The binder covers a patch of the target made of a long loop, the short strand and helix that follow it, and a few residues from later in the chain. The target is a rhodanese domain-containing protein from Sutterellaceae, and the binder is a nanobody, numbered sequentially rather than by an antibody scheme. Structures and outcomes alike are computed, not measured, so each verdict on binding is a prediction from a modelled interface.

Target sequence: MNLRIAAAAFSAVAMLCSSVYAQEPVNPQPATPLTYENPAYQKITPDVAKKMMEEGGVVVIDVREPNEYAEGHVKGAVNVPLSTLKPGVKLEAAPDLNQKVLVQCKSGVRAEKASKILVESGYKHVYNFYGTSQWPFGLVK

Starting binder: QVQLVETGGGLVQPGGSLRLSCTASGFTLSKYVTTWYRQAPGKQRELVAVINGLDDWTNYTDSVRGRFTISRDNTKNMVYLQMNSLKPEDTAVYYCNVQSGNSWGQGTQVTVSS

Co-folded model of the target and the binder:
């Protein structure tokens, strides 16, 4: 009887562990799809963006306005305000359309708009990594 | 309905191996960047491994580089994490995620203990 009780308790613990992650409504909350779907565009987390920056071969674009950039920005980011971007743009910092371009703003909204323009301009590898409000690795001036 | 499910966790001894699986339903994993994260008790969730859905680019956090391998099987709509040479420090709940972190799986417990 004690062994069956122990086995039942172990099973109950296992079921409890499984049910913890089945809590309504966090899961199965739908995966947030890309609001703009294109093979040249992906959203990535700040952690992934950081790894790409450490590996190198990327250009980082901050699409906020210049005063926001001056108050603090991601290290290595070049300021290219969304207000200056038009279809057909060729970024001075990324003249090669095959260049991996990481795009950010404050929260990711302006970055998505900028990313659409860059993809429409022919950039093949555009990554939205949200913005300074989600960036945990510090800002520079 | 879209969903991510992690499986393959368990109890292993130091030096052992486990293979975690991330299965997606309701969407195609290969269209997205897929990440493995882990969270140990009392710690923040941390990146473990990443695979780009479009070009198979991969990267790892330094503490697992050379021991863990992320891979995918597009025919099964699955991403894997092969974990070798496991250490007590690898004990955590492991999660797979797409895009941002708003689409977490339920997690799978990995415990590395004598």
């Amino acid at each position: 009887m004690n062994l069956r009780i122990a086995a039942a308790a172990f099973s109950a613990v296992a079921m409890l562990c499984s049910s913890v992650y089945a809590q309504e409504p966090v899961n199965p909350q739908p995966a947030t799809p890309l609001t703009y779907e294109n093979p040249a565009y992906q959203k990535i987390t700040p952690d992934v963006a950081k790894k790409m920056m450490e590996e190198g071969g990327v250009v980082v674009i901050d699409v906020r306005e210049p005063n926001e950039y001056a108050e603090g920005h991601v290290k290595g980011a070049v300021n290219v305000p969304l207000s200056t971007l038009k279809p057909g743009v060729k970024l001075e910092a990324a003249p090669d359309l095959n260049q991996k371009v990481l795009v950010q703003c404050k929260s990711g909204v302006r970055a998505e708009k900028a990313s659409k323009i860059l993809v429409e301009s022919g950039y093949k590898h555009v990554y939205n990594f949200y913005g300074t409000s989600q960036w945990p690795f510090g800002l520079v001036k | 309905q879209v969903q991510l499910v992690e499986t393959g966790g368990g109890l292993v001894q130091p030096g052992g191996s486990l293979r975690l699986s991330c299965t997606a339903s309701g969407f195609t994993l290969s269209k997205y960047v897929t990440t493995w994260y882990r969270q140990a008790p009392g710690k923040q969730r941390e990146l473990v491994a990443v695979i780009n859905g479009l070009d198979d680019w991969t990267n790892y956090t330094d503490s697992v580089r050379g021991r863990f391998t992320i891979s995918r099987d597009n025919t099964k709509n699955m991403v894997y994490l092969q974990m070798n040479s496991l250490k007590p420090e690898d004990t955590a709940v492991y999660y797979c995620n797409v895009q941002s972190g708003n689409s977490w799986g339920q997690g799978t417990q990995v415990t590395v203990s004598s």

Each mutant is built on and compared with the reference, the best design so far. Edits always refer to the binder, whose binding loops are CDR1, CDR2 and CDR3.

## Positions 27 and 98

Q: What happens with F27P in CDR1 and V98F in CDR3?

A: The mutant ranks worse and cannot be placed reliably on the target. Neither original residue makes steady contact, so contacts do not explain this. Proline restricts the backbone and phenylalanine adds bulk, either of which might disturb the loops.

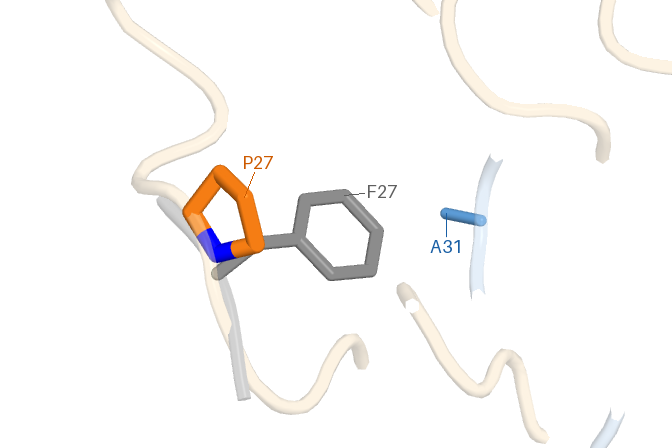
F27P overlaid on the reference pose near target A31, with the old side chain gray, the new one orange and the target blue. Each close-up shows one of several predicted models, with close polar atoms joined by dashes; the discussion ignores those that don't recur across predictions.

## Positions 27 and 100

Q: How does F27L in CDR1 fare with S100T in CDR3?

A: It comes out behind in the prediction, with an uncertain pose. In the reference, binder S100 rests against target Y130, while F27 has no steady partner. Threonine's extra methyl may fit poorly, or the loop may miss its phenylalanine.

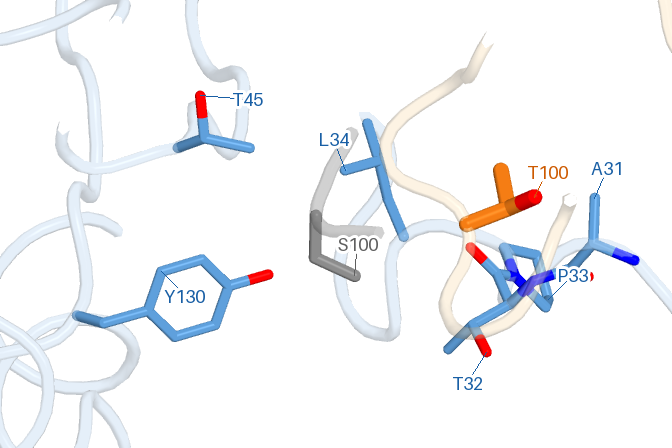
S100T overlaid on the reference pose, with target residues including L34, T45 and Y130.

## Positions 54 and 99

Q: What do L54H in CDR2 and Q99D in CDR3 do?

A: The modelled interface deteriorates, and no dependable pose emerges. Binder L54 lies against target P39 and Q42, while Q99 only grazes target L34, K43 and I44. Both replacements are more polar and may suit these surroundings less well.

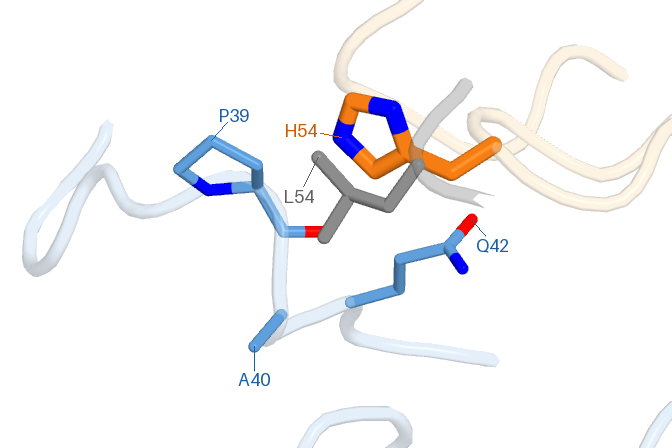
L54H with target P39, A40 and Q42.

## Positions 35 and 100

Q: What follows from T35E in CDR1 and S100A in CDR3?

A: The mutant ranks far worse, and its placement is unclear. Binder T35 sits at the edge of target V48, where a charged glutamate may be unwelcome. Alanine also removes the hydroxyl from the residue that meets target Y130.

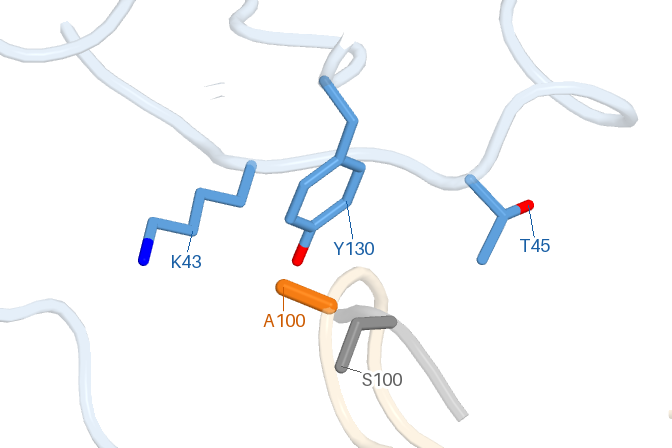
S100A overlaid on the reference pose, with target K43, T45 and Y130.

## Positions 57 and 59

Q: How do W57E and N59E, both in CDR2, change the prediction?

A: They are expected to reduce affinity sharply, and the model finds no convincing pose. Binder W57 covers target M52 and E55 and hydrogen bonds to E55, while N59 leans on target K51. Glutamate at 59 could in principle pair with that lysine, but at 57 it removes a broad ring and brings negative charge toward E55.

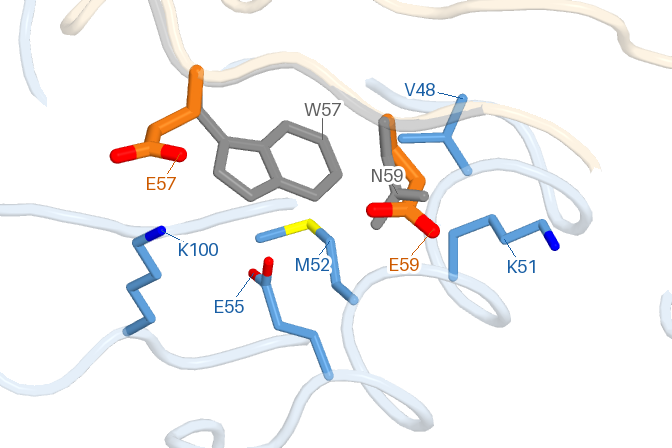
W57E and N59E overlaid on the reference pose, with target residues including K51, M52 and E55.

## Positions 57 and 99

Q: And W57I in CDR2 with Q99H in CDR3?

A: This pair falls far behind in the prediction, without a trustworthy pose. Isoleucine is hydrophobic but lacks tryptophan's flat surface and the ring NH that can bond to target E55. That is a plausible cause, though histidine at the lightly engaged position 99 may contribute.

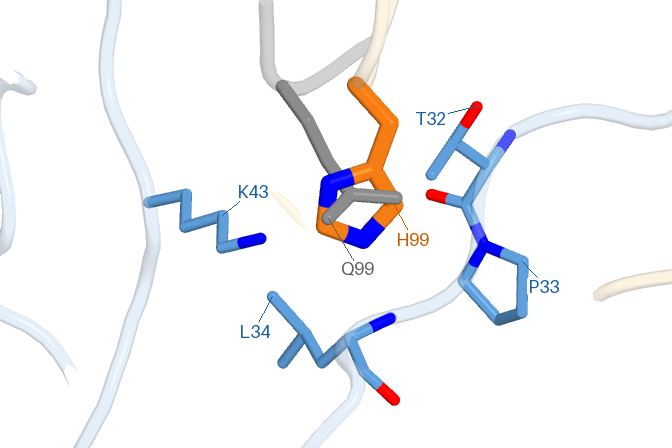
Q99H overlaid on the reference pose, with target T32, P33, L34 and K43.

## Positions 31 and 102

Q: What comes of K31T in CDR1 and N102D in CDR3?

A: The mutant ranks better and becomes the reference, carrying both edits forward. Binder T31 keeps the backbone hydrogen bond to target Q42 and adds packing on P39, where a compact side chain may nestle more easily than lysine. Position 102 gives up its faint touch on target T32. The pose shifts and binder L54 loses its packing on P39 and Q42, so the gain is hard to assign.

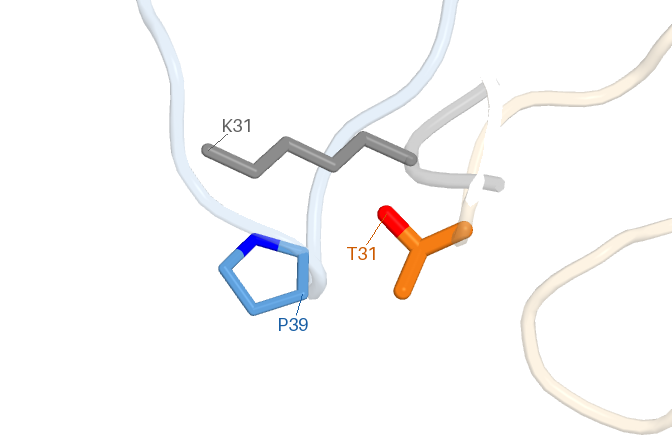
K31T beside target P39, with the old binder overlaid on the new pose.

## Positions 32, 50 and 101

Q: What about Y32L, V50M and G101H, one in each CDR?

A: The modelled interface deteriorates badly, leaving the pose in doubt. In the reference, binder Y32 packs against target L34 and V50 against target V48, while G101 has no steady partner. Losing the aromatic ring or crowding the snug valine pair could each be costly.

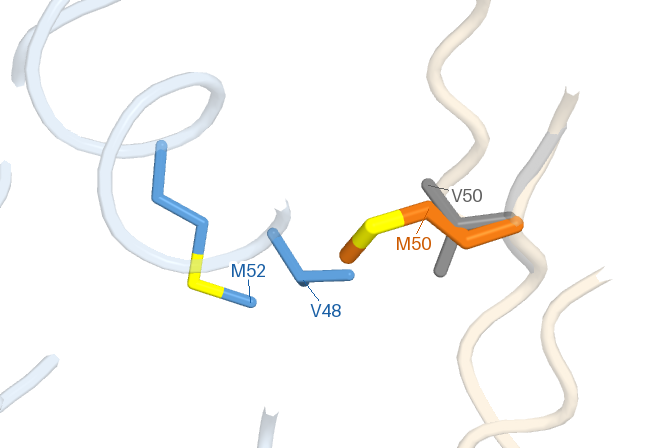
V50M overlaid on the reference pose, with target V48 and M52.

## Positions 32 and 100

Q: Where do Y32I in CDR1 and S100M in CDR3 leave the design?

A: It ranks far worse. Binder M100 packs on target Y130, where serine only brushed K43, but I32 loses the packing on target L34 and merely skims Q42. In the shifted pose, binder L54 gains target H125 and T31 loses P39. The new packing apparently fails to offset the losses.

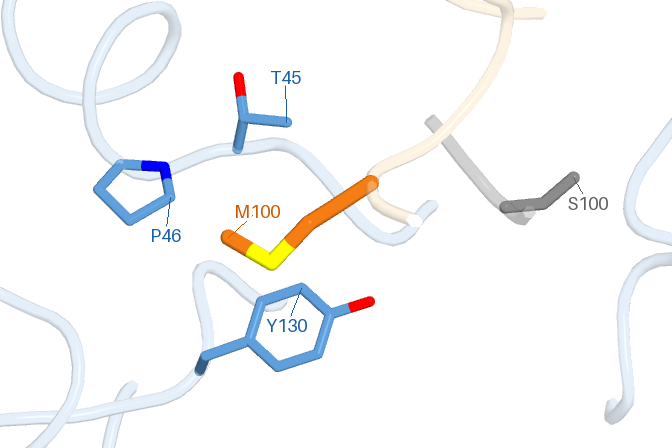
S100M with target T45, P46 and Y130, the old binder overlaid on the new pose.

## Positions 100 and 101

Q: What is the effect of S100K and G101L, both in CDR3?

A: They are expected to enhance affinity, and both enter the reference. Where serine hardly reached target K43, binder K100 packs on Y41 and K43, forms a salt bridge with E37 and hydrogen bonds to the backbone of Y36 and Y41. Its own backbone pairs with that of K43. Lysine's long stem and charged tip seem well matched to this site, while L101, like glycine, has no steady contact.

As the pose shifts, binder Q99 gains hydrogen bonds to target T45, binder L47 trades target K51 for V48, and T31 lets go of target P39.

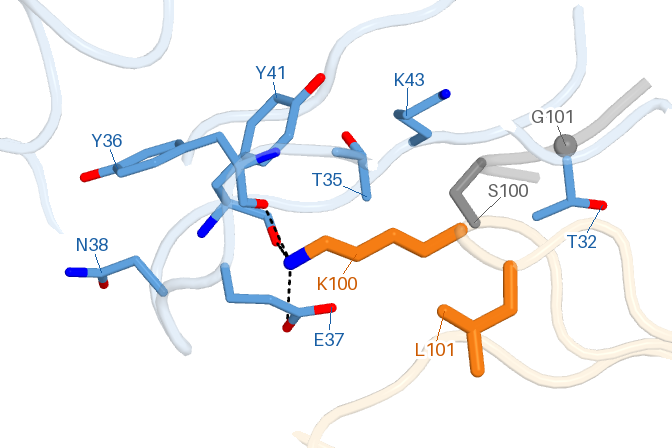
S100K and G101L with target residues including Y36, E37, Y41 and K43.

## Positions 31, 33 and 55

Q: How do T31Y and V33I in CDR1 fare with D55Y in CDR2?

A: The mutant comes out far behind, and the model cannot settle on a pose. Binder D55 forms a salt bridge with the target's own K100, which tyrosine cannot keep. The larger CDR1 residues may also crowd the target strand, where binder T31 bonds to Q42 and V33 packs on Q42 and I44.

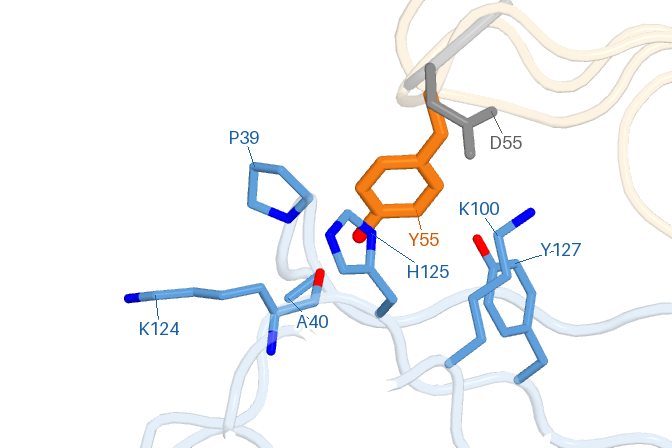
D55Y overlaid on the reference pose, with target residues including K100, K124 and Y127.

## Positions 52 and 54

Q: What do N52E and L54N do in CDR2?

A: The mutant ranks far worse. Binder E52 keeps the hydrogen bond to target Y127, packs on it and adds a salt bridge with target K100. N54 bonds to target H125 and Y127, where leucine had only glancing contacts. Despite gains on target V48 and K51, the shifted pose separates binder V33 from target Q42 and V50 from V48, and breaks W57's bond to E55. New polar contacts may come at the expense of the overall fit.

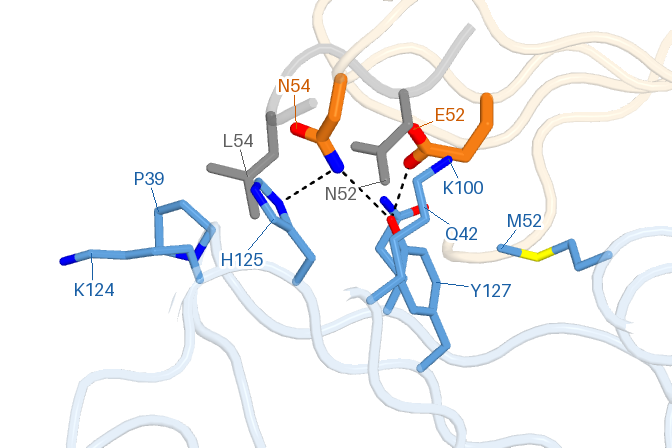
N52E and L54N with target residues including K100, H125 and Y127.

## Positions 32, 55 and 102

Q: What happens with Y32W, D55F and D102H, spread over all three CDRs?

A: A large drop in affinity is predicted, and the pose is unresolved. Phenylalanine cannot sustain the salt bridge to target K100. Binder Y32 now only brushes target E37 and Q42, and D102 has no steady partner, so their share is unclear.

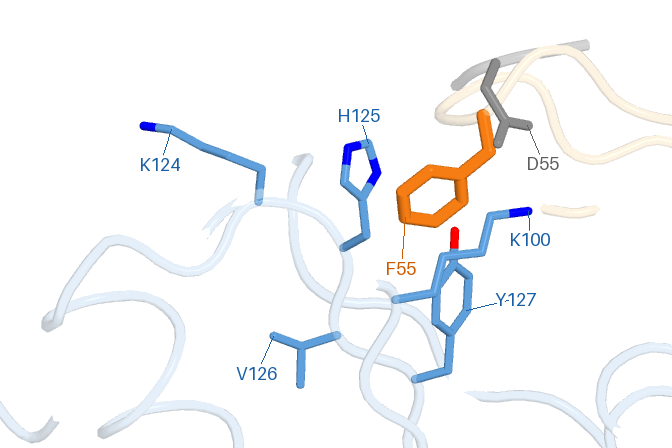
D55F overlaid on the reference pose, with target residues including K100, H125 and Y127.

## Positions 31 and 32

Q: How does CDR1 respond to T31Q and Y32V?

A: The modelled interface deteriorates greatly, with no reliable placement. Binder T31 bonds to target Q42 through the backbone, which glutamine could also do, and Y32 makes little contact. The contacts therefore explain little, though tyrosine may help shape the loop.

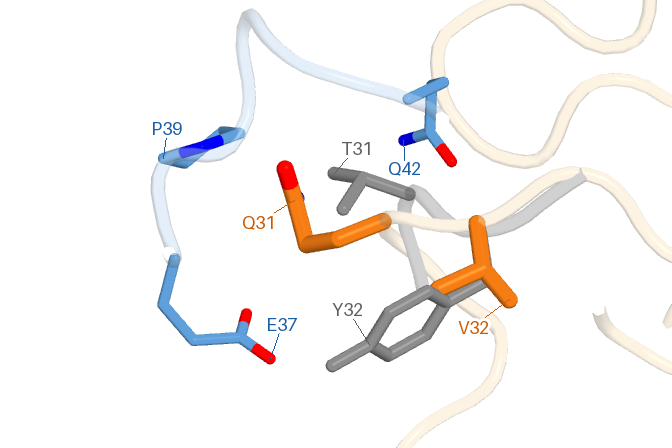
T31Q and Y32V overlaid on the reference pose, with target E37, P39 and Q42.

## Positions 34, 52 and 54

Q: What results from T34V in CDR1 with N52F and L54R in CDR2?

A: The mutant comes out ahead in the prediction, and all three edits are kept. Binder F52 exchanges a hydrogen bond to target Y127 for packing on V48, M52 and Y127, a largely hydrophobic patch that plausibly suits its ring. R54 lies against target P39 and A40, a region leucine scarcely reached. Position 34 stays without steady contact.

In the shifted pose, binder K100 adds packing on target Q42, while binder L47 loses V48 and Y60 loses a backbone bond to K51.

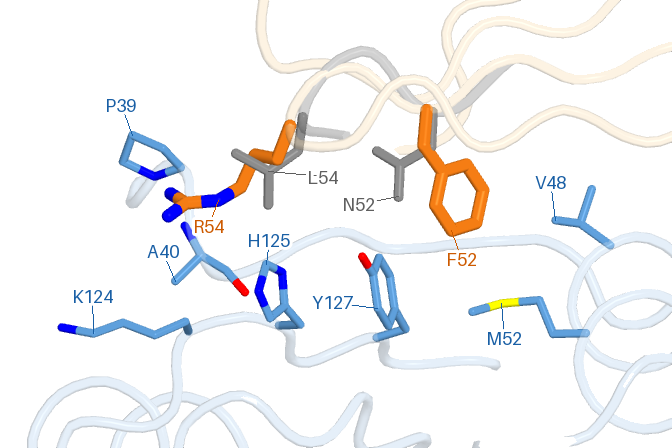
L54R and N52F with target residues including P39, A40, V48, M52 and Y127.

## Positions 52, 54 and 55

Q: What do F52D, R54H and D55T, all in CDR2, bring?

A: The mutant ranks worse. Binder D52 bonds to and packs on target Y127 but gives up V48 and M52. H54 holds target P39, adding a backbone bond but losing A40, and T55 forfeits the salt bridge to target K100. The pose shift adds packing on target Y127 and K43 but costs binder Q99 its bonds to T45 and binder K100 its bond to Y36. These losses probably outweigh the gains.

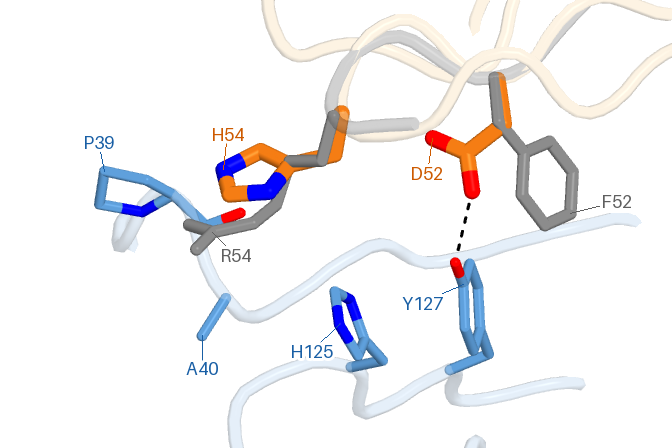
R54H and F52D with target P39, A40, H125 and Y127, the old binder overlaid on the new pose.

## Positions 52, 54 and 99

Q: How do F52Y and R54Y in CDR2 fare with Q99Y in CDR3?

A: They fall far behind in the prediction, and no credible pose is found. Binder Q99 packs on target I44 and T45 and bonds to T45's side chain and backbone, an arrangement tyrosine is unlikely to reproduce. A hydroxyl at 52 may also sit poorly near target V48 and M52, and a rigid ring at 54 may not follow P39 and A40.

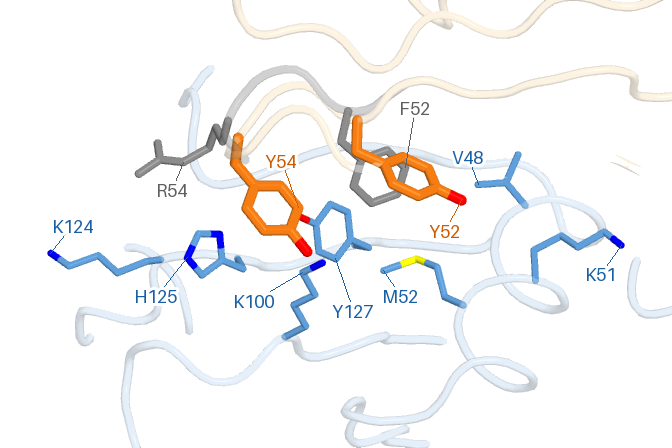
R54Y and F52Y overlaid on the reference pose, with target residues including V48, M52 and Y127.

## What the target wants

The best design carries K31T, T34V, N52F, L54R, S100K, G101L and N102D. It ranks far better than the start, with a confidently predicted interface.

Final binder: QVQLVETGGGLVQPGGSLRLSCTASGFTLSTYVVTWYRQAPGKQRELVAVIFGRDDWTNYTDSVRGRFTISRDNTKNMVYLQMNSLKPEDTAVYYCNVQKLDSWGQGTQVTVSS

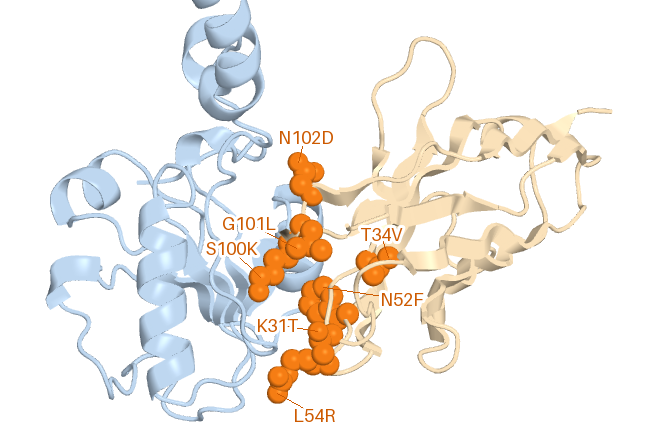
The whole final complex, target pale blue and binder pale orange, with side chains that differ from the start as orange spheres.

No edit is tested alone, so these preferences are inferences. Along the target's loop and strand, the predictions favor lysine at binder position 100, reaching E37 and nearby backbone, and glutamine at 99, bonding to T45. Compact T31 and V33 meet target Q42 and I44, and arginine at 54 covers P39 and A40.

On the target helix, they favor hydrophobic packing: binder V50 on V48, F52 across V48, M52 and neighbouring Y127, and W57 over K51, M52 and E55. The binder's framework Y37 and L47 hold target D47, and acidic D55 pairs with target K100.

The predictions argue against acidic residues at binder position 52, uncharged ones at 55, and replacing W57 or Q99. Every mutant that replaces binder Y32 also ranks far worse, although it makes little contact in later designs. Above all, they disfavor new local contacts that pull the binder away from those it already has.